# Fitting a nanobody to a Streptomyces oxidoreductase

Charged side chains sit beside greasy ones at this site on a Streptomyces oxidoreductase, where helices, strands and loops meet. A binder has to cover leucines and prolines while accommodating glutamates, arginines and exposed backbone, polar groups that are costly to pull out of water without a partner. All structures and outcomes here are computed predictions, not laboratory measurements.

The target sequence, possibly one domain of the enzyme: MSYPYELGGEALWDAGYHSGRLYASLARGAAESVGLPTGLTETPHGSCDIDLPTFRAFVQGLYARYSSTSHPVTHGLARGLLVTSLVLLERAGAPLTLKPEHEEALGEEKTAFAHAMGDGEQGRSLG

The starting nanobody: QVQLQESGGGLVQAGGSLRLSCAASGNISRIRIMGWYRQAPGKEREFVAAITSDGQAAYADSVKGRFTISRDNAKNTVYLQMNSLKPEDTAVYYCASRYGKYWGQGTQVTVSS

Residues are numbered sequentially along each chain, not by an antibody scheme. Each step edits the current lead, the best design so far, and is compared with it. Edited residues always belong to the binder.

## Step 1

Q: What happens when Ala58 in CDR2 changes to Glu?

A: The edit is predicted to weaken binding greatly, so the starting design remains the current lead. Ala58 rests against the target's Leu52, whereas the variant finds no reliable placement. A long, charged side chain probably fits poorly against this nonpolar spot.

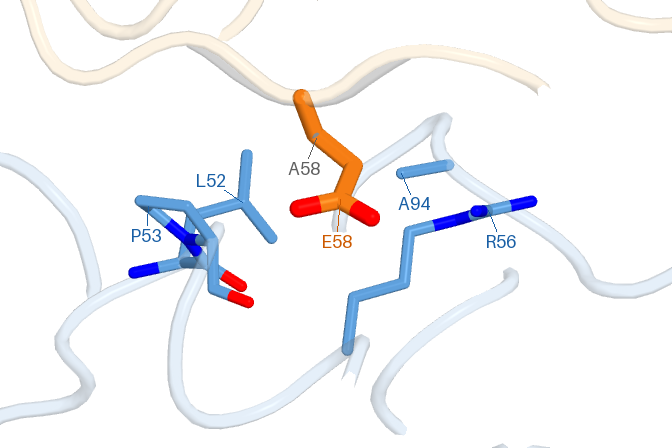
Ala58 to Glu, laid onto the earlier pose near target Leu52, Pro53 and Arg56, with the old side chain gray, the new one orange and target residues blue. Each close-up shows one of several predicted models, with close polar atoms joined by dashes; the discussion ignores those that don't recur across predictions.

## Step 2

Q: What does Ser53 to Thr do in CDR2?

A: Predicted binding is essentially unchanged, and the edit is not kept. Ser53 only brushes the target's Gly8, and threonine makes no lasting contact. The position appears peripheral, leaving an extra methyl group little to do.

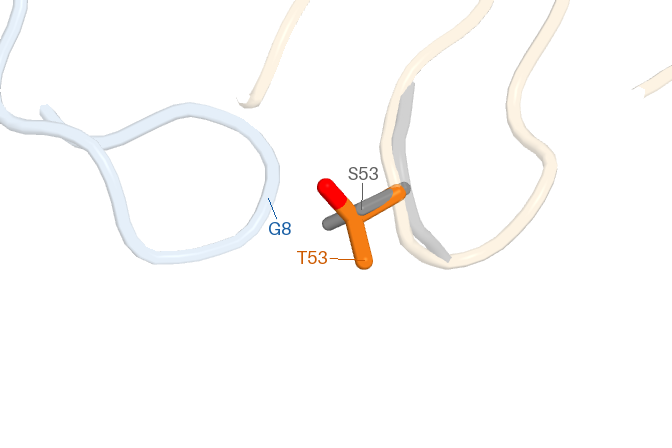
Ser53 to Thr, shown with target Gly8.

## Step 3

Q: How does Arg98 to Asn in CDR3 fare?

A: It is predicted to weaken binding sharply and is dropped. Arg98 lies against the target's Glu10 and forms salt bridges with Glu10 and Glu121. With short, neutral asparagine, the model cannot settle on a complex, suggesting that this design relies on a positive charge reaching those acids.

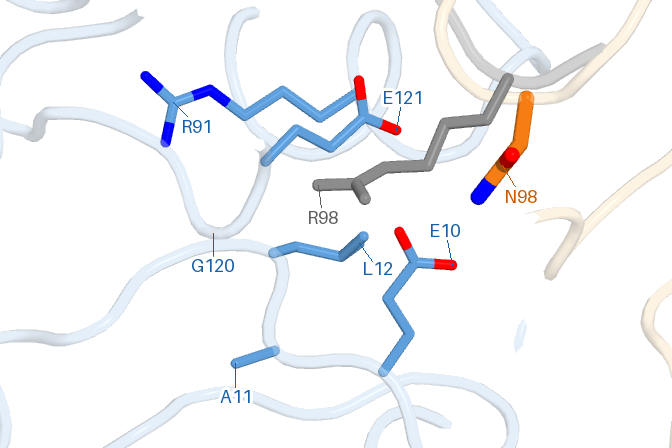
Arg98 to Asn, laid onto the earlier pose near target Glu10, Arg91 and Glu121.

## Step 4

Q: What follows from pairing Gln56 to Arg with Ala57 to Phe in CDR2?

A: Together they are predicted to weaken binding severely, and neither is kept. Gln56 hydrogen-bonds to the backbone of the target's Leu52, while Ala57 grazes its Pro53. The variant has no dependable binding position. Losing the hydrogen bond or adding bulk could be responsible, but the edits cannot be separated.

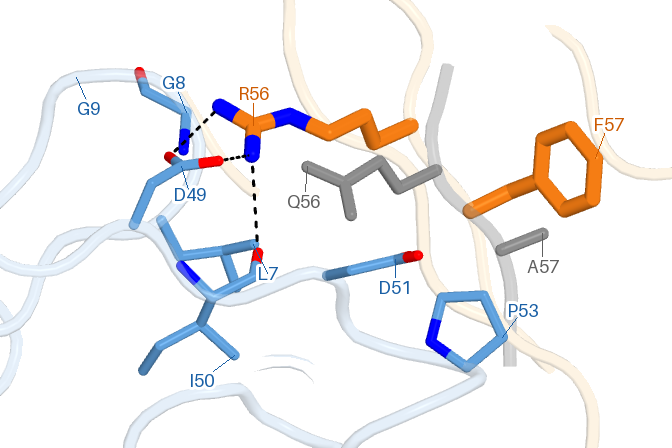
Gln56 to Arg and Ala57 to Phe, with target residues including Leu7, Ile50, Asp51 and Pro53.

## Step 5

Q: What about Asp54 to Met with Ala58 to Gly, both in CDR2?

A: This pair is also predicted to weaken binding greatly and is set aside. Asp54 only skims the target's Gly8, and Ala58 meets its Leu52; afterward, no clear arrangement emerges. Glycine removes the contacting methyl group and loosens the backbone, a plausible cause, although methionine may share the blame.

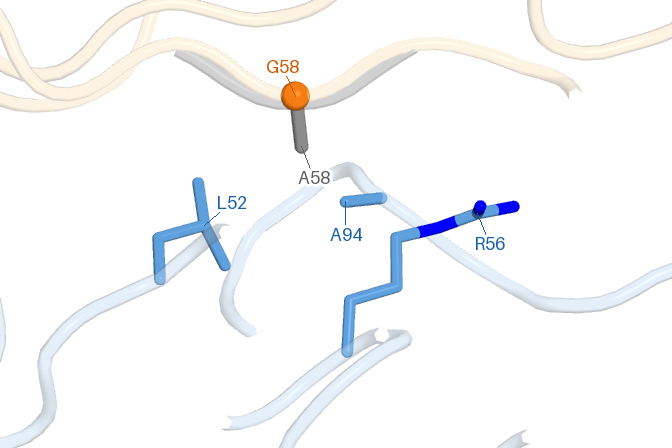
Ala58 to Gly, laid onto the earlier pose beside target Leu52, Arg56 and Ala94.

## Step 6

Q: What is the effect of Arg98 to Asp?

A: Reversing the charge is predicted to weaken binding by a wide margin, so arginine stays. The variant cannot be placed with confidence. Where arginine pairs with the target's Glu10 and Glu121, aspartate would be expected to repel them.

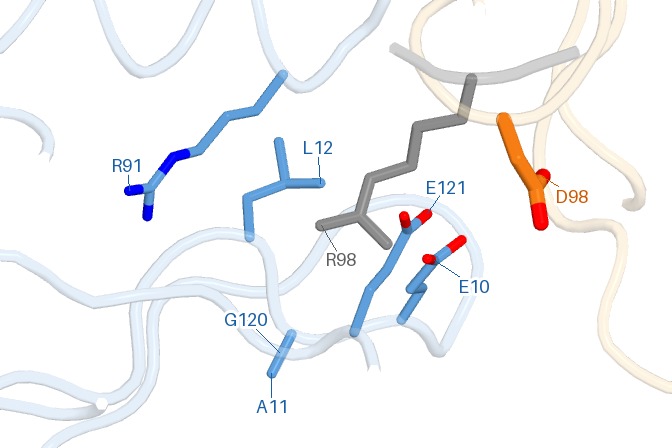
Arg98 to Asp, laid onto the earlier pose near target Glu10, Arg91 and Glu121.

## Step 7

Q: How do Ser53 to Arg and Arg98 to Tyr behave together?

A: They are predicted to weaken binding markedly, and the current lead stands. The modelled complex becomes uncertain. Tyrosine cannot reproduce Arg98's salt bridges, and a new arginine at position 53, on the fringe near the target's Gly8, evidently does not compensate. Their separate effects are unknown.

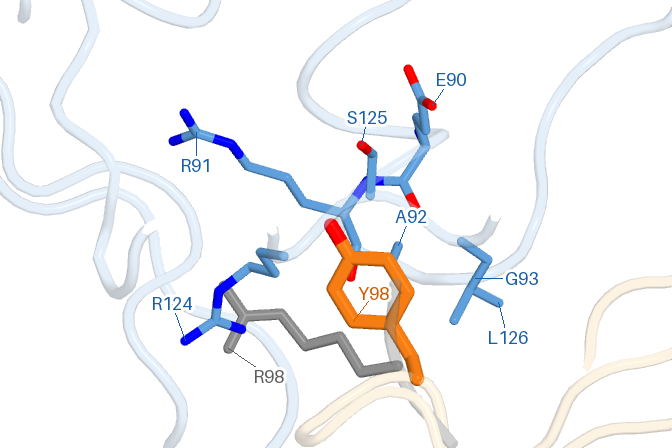
Arg98 to Tyr, with target residues including Glu90, Arg91, Ala92 and Gly93.

## Step 8

Q: What comes of Arg98 to Leu?

A: Leucine is predicted to weaken binding drastically and is discarded. It keeps a hydrocarbon surface like arginine's stem, yet yields no trustworthy pose. Nonpolar contact alone seems unable to replace the charge pairing with the target's Glu10 and Glu121.

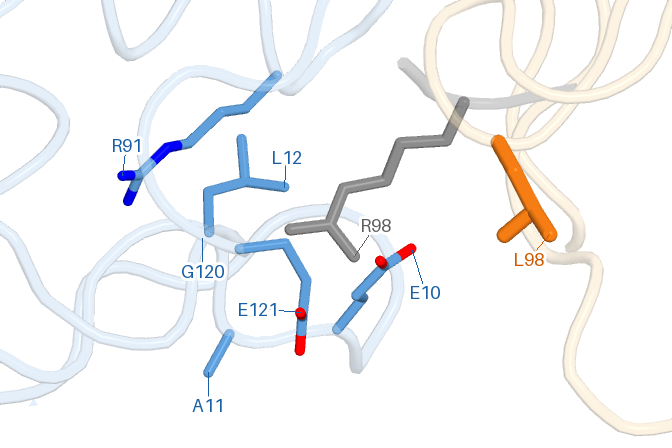
Arg98 to Leu, laid out with target Glu10, Leu12, Arg91 and Glu121.

## Step 9

Q: What if Ile33 to Val in CDR1 accompanies Arg98 to Tyr?

A: The combination is predicted to weaken binding heavily, leaving the starting design in place. Ile33 nestles against the target's Leu7 and Ala92, and valine is one carbon smaller. The variant has no well-defined placement, but losing Arg98's charge could explain that, so valine's own effect remains open.

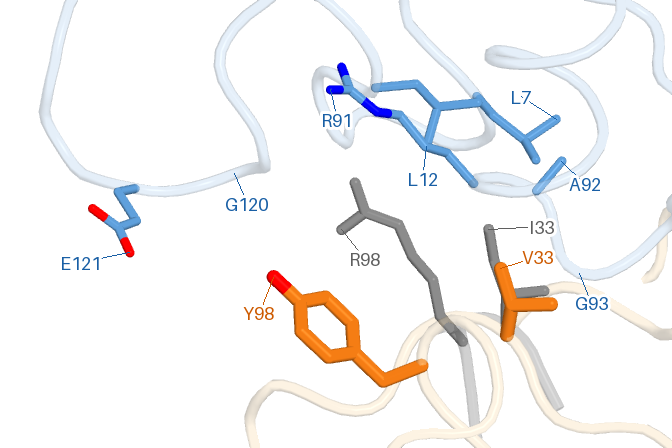
Ile33 to Val and Arg98 to Tyr, with target residues including Leu7, Ala92 and Glu121.

## Step 10

Q: What does Tyr99 to Arg do in CDR3?

A: It is predicted to strengthen binding greatly, and this design becomes the current lead. Tyr99 lies against the target's Glu90, Arg91 and Asp119, hydrogen-bonding to Arg91. Arg99 instead forms a salt bridge with Glu10 and hydrogen-bonds to the backbone of Ala11 and Asp119. These interactions apparently outweigh the like charge of the target's Arg91, which it also touches.

Elsewhere in the binder, Arg98 gives up Glu10 but keeps Glu121. Arg32 gains a hydrogen bond to the backbone of target Gly9, and Tyr37 settles against target Gly93.

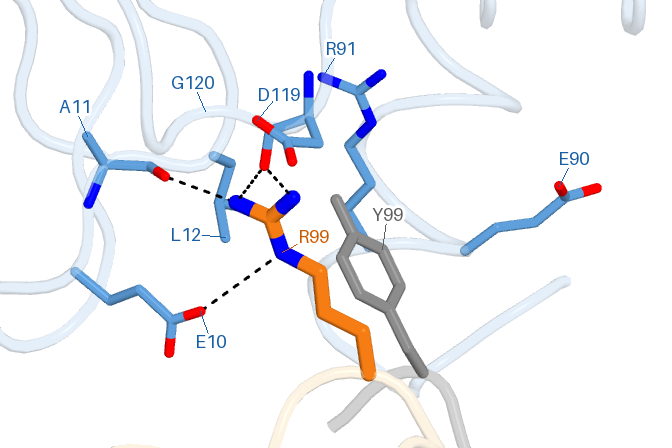
Tyr99 to Arg among target Glu10, Ala11, Glu90, Arg91 and Asp119.

## Step 11

Q: How does Gln56 to His in CDR2 turn out?

A: This edit is predicted to weaken binding substantially and is not adopted. Glutamine's hydrogen bond to the backbone of target Leu52 gives way to an unresolved interface. Histidine can also form hydrogen bonds, but its ring may lack the reach and geometry of the flexible amide.

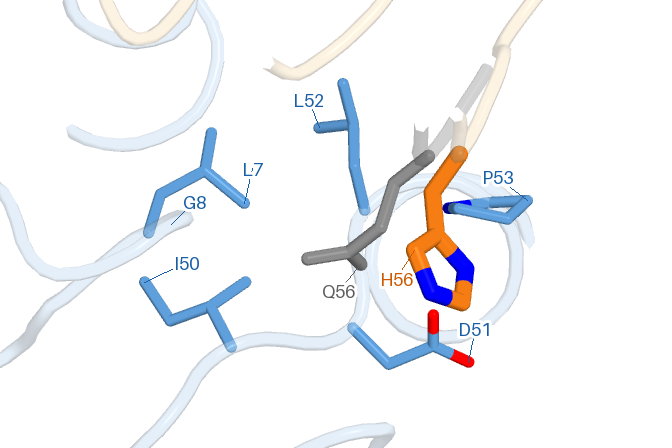
Gln56 to His near target Leu7, Ile50, Asp51 and Leu52.

## Step 12

Q: What results from Ser53 to Tyr with Arg98 to Trp?

A: The pair is predicted to weaken binding, though more moderately, and is dropped. Tyr53 finds no consistent partner. Trp98 leans on the target's Glu121 in place of arginine's salt bridge, and the binder's Arg32 loses hold of target Gly9 and Glu10. The complex survives without Arg98, perhaps because Arg99 now engages Glu10, but neither edit's cost is isolated.

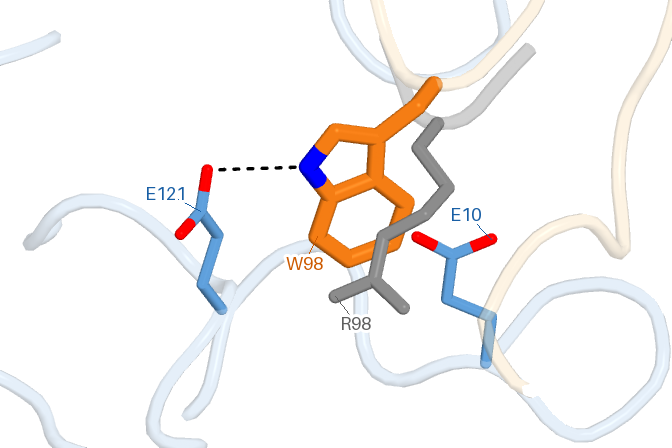
Arg98 to Trp beside target Glu10 and Glu121.

## Step 13

Q: What happens with Ser53 to Pro and Tyr59 to Pro in CDR2?

A: The prolines are predicted to weaken binding severely, so neither carries forward. Tyr59's backbone hydrogen bond to the target's Arg56 dwindles to a glancing contact, and position 53 loses its faint touch on Gly8. The binder's Arg32 also lets go of target Gly9, and Tyr37 fits less closely against Gly93. Proline restricts the backbone and lacks an amide hydrogen, so either edit could distort this region.

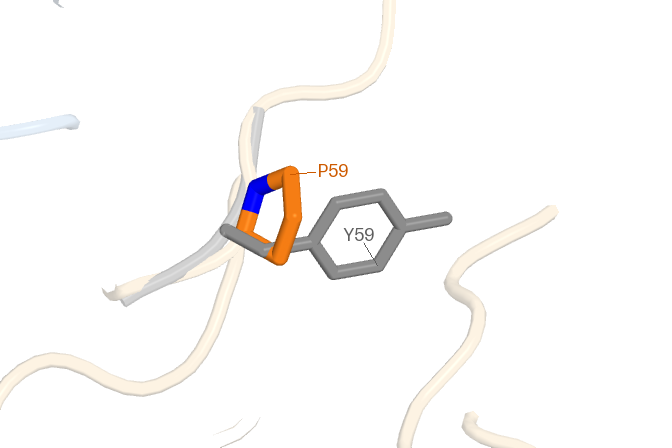
Tyr59 to Pro, with no target residue close enough to be drawn.

## Step 14

Q: How does the design respond to Ala57 to Asp with Arg99 to Gln?

A: These edits are predicted to weaken binding, and the current lead holds. Asp57 stays marginal, near the target's Leu52 and Pro53. Gln99 merely brushes Glu90, without arginine's salt bridge or backbone hydrogen bonds, and the contacts gained by the binder's Arg32 and Tyr37 in step 10 disappear. Losing Arg99 is the likelier cause, though aspartate may contribute.

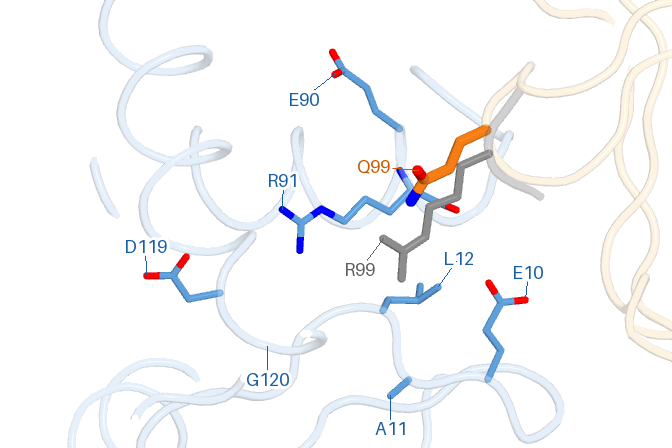
Arg99 to Gln among target Glu10, Ala11, Glu90, Arg91 and Asp119.

## Step 15

Q: Where do Arg32 to Asn in CDR1 and Gln56 to Met lead?

A: Jointly they are predicted to weaken binding sharply, and both are discarded. Arg32 lies along the target's Gly9 and Glu10, hydrogen-bonding to the Gly9 backbone, and Gln56 bonds to the Leu52 backbone. No convincing complex remains. Asparagine has less reach and methionine lacks glutamine's amide, so either might remove an anchor.

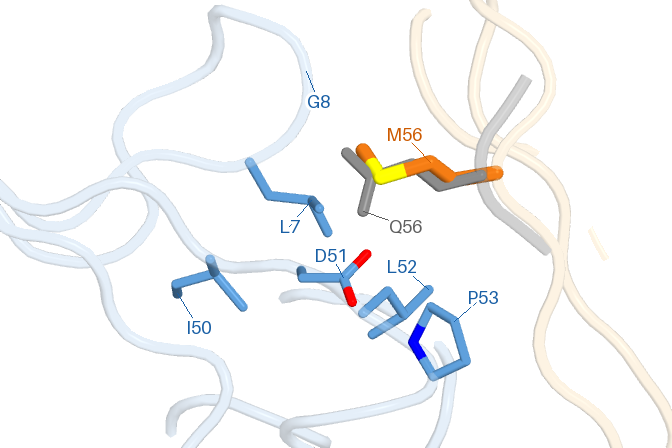
Gln56 to Met near target Leu7, Ile50, Asp51 and Leu52.

## Step 16

Q: What do Thr52 to Ile in CDR2 and Gly100 to Met in CDR3 bring?

A: The pair is predicted to strengthen binding and becomes the current lead. Thr52 contacts the target's Leu7, while isoleucine reaches its Leu52 as well. Gly100 has no lasting partner, whereas methionine lies across the target's Glu90 and Pro95. Both edits add nonpolar contact, a plausible reason for the gain, but neither can be credited alone.

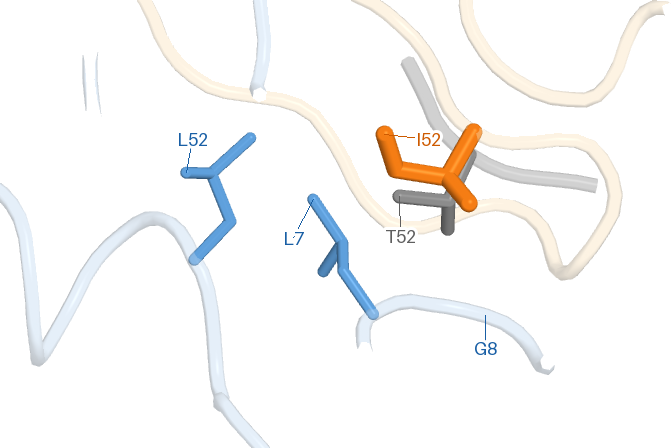
Thr52 to Ile beside target Leu7, Gly8 and Leu52.

## Step 17

Q: What is the outcome of Ile52 to Ala with Arg98 to Tyr?

A: These edits are predicted to strengthen binding, and both are kept. Ala52 retains the target's Leu7 but releases its Leu52. Arg98 has no stable contact in the current lead, whereas Tyr98 spreads over target Glu90, Gly93 and Pro95, as the binder's Met100 leaves Glu90 and Pro95. The binder's Gln56 gains a hydrogen bond to the Ile50 backbone, and Arg32 loses one to the Gly8 backbone.

Tyr98 also appears in the unfavorable steps 7 and 9, with different companion edits. The likely difference is that Arg99 now supplies the charge for target Glu10, freeing position 98 for a ring. The individual contributions of Ala52 and Tyr98 remain unknown.

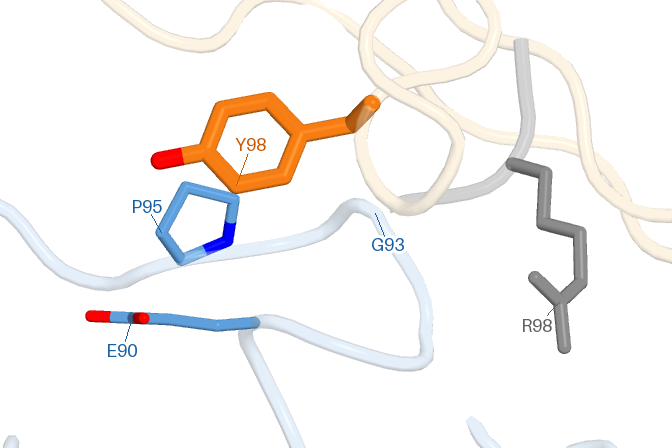
Arg98 to Tyr near target Glu90, Gly93 and Pro95, with the old binder laid onto the new pose.

## The resulting design

The best design overall comes from step 17: QVQLQESGGGLVQAGGSLRLSCAASGNISRIRIMGWYRQAPGKEREFVAAIASDGQAAYADSVKGRFTISRDNAKNTVYLQMNSLKPEDTAVYYCASYRMKYWGQGTQVTVSS

Relative to the start, it carries Thr52 to Ala, Arg98 to Tyr, Tyr99 to Arg and Gly100 to Met. It is predicted to bind far more strongly, with a confidently modelled interface.

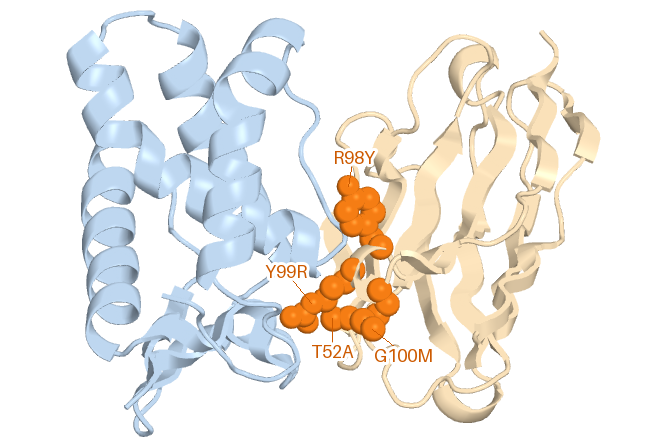
The whole final complex, with the target pale blue, the binder pale orange and side chains that differ from the start as orange spheres.

## What does this target want from a binder?

The predictions favor a long, positive side chain reaching the target's Glu10. Arginine at binder position 99 is the best option tried, also bonding to the backbone of target Ala11 and Asp119. With it present, position 98 can hold a tyrosine against target Glu90, Gly93 and Pro95. The target's Glu121 then pairs with the binder's Arg30 and touches Met100.

Nonpolar contacts come from binder Ile33 and Ala52 at target Leu7, Ala58 at Leu52, and framework Phe47 across Arg56 and Gly93 to Pro95. Hydrogen bonds link binder Gln56 to the Ile50 and Leu52 backbone, the Tyr59 backbone to Arg56, Tyr37 to the Gly93 backbone, and Asp61 to Gln60. The framework contacts appear in the models but are untested by edits.

The predictions argue against removing the positive charge near target Glu10, putting glutamate at binder position 58, replacing Gln56, or placing prolines together at positions 53 and 59. Above all, they favor choosing positions 98 and 99 together, since what suits one appears to depend on the other.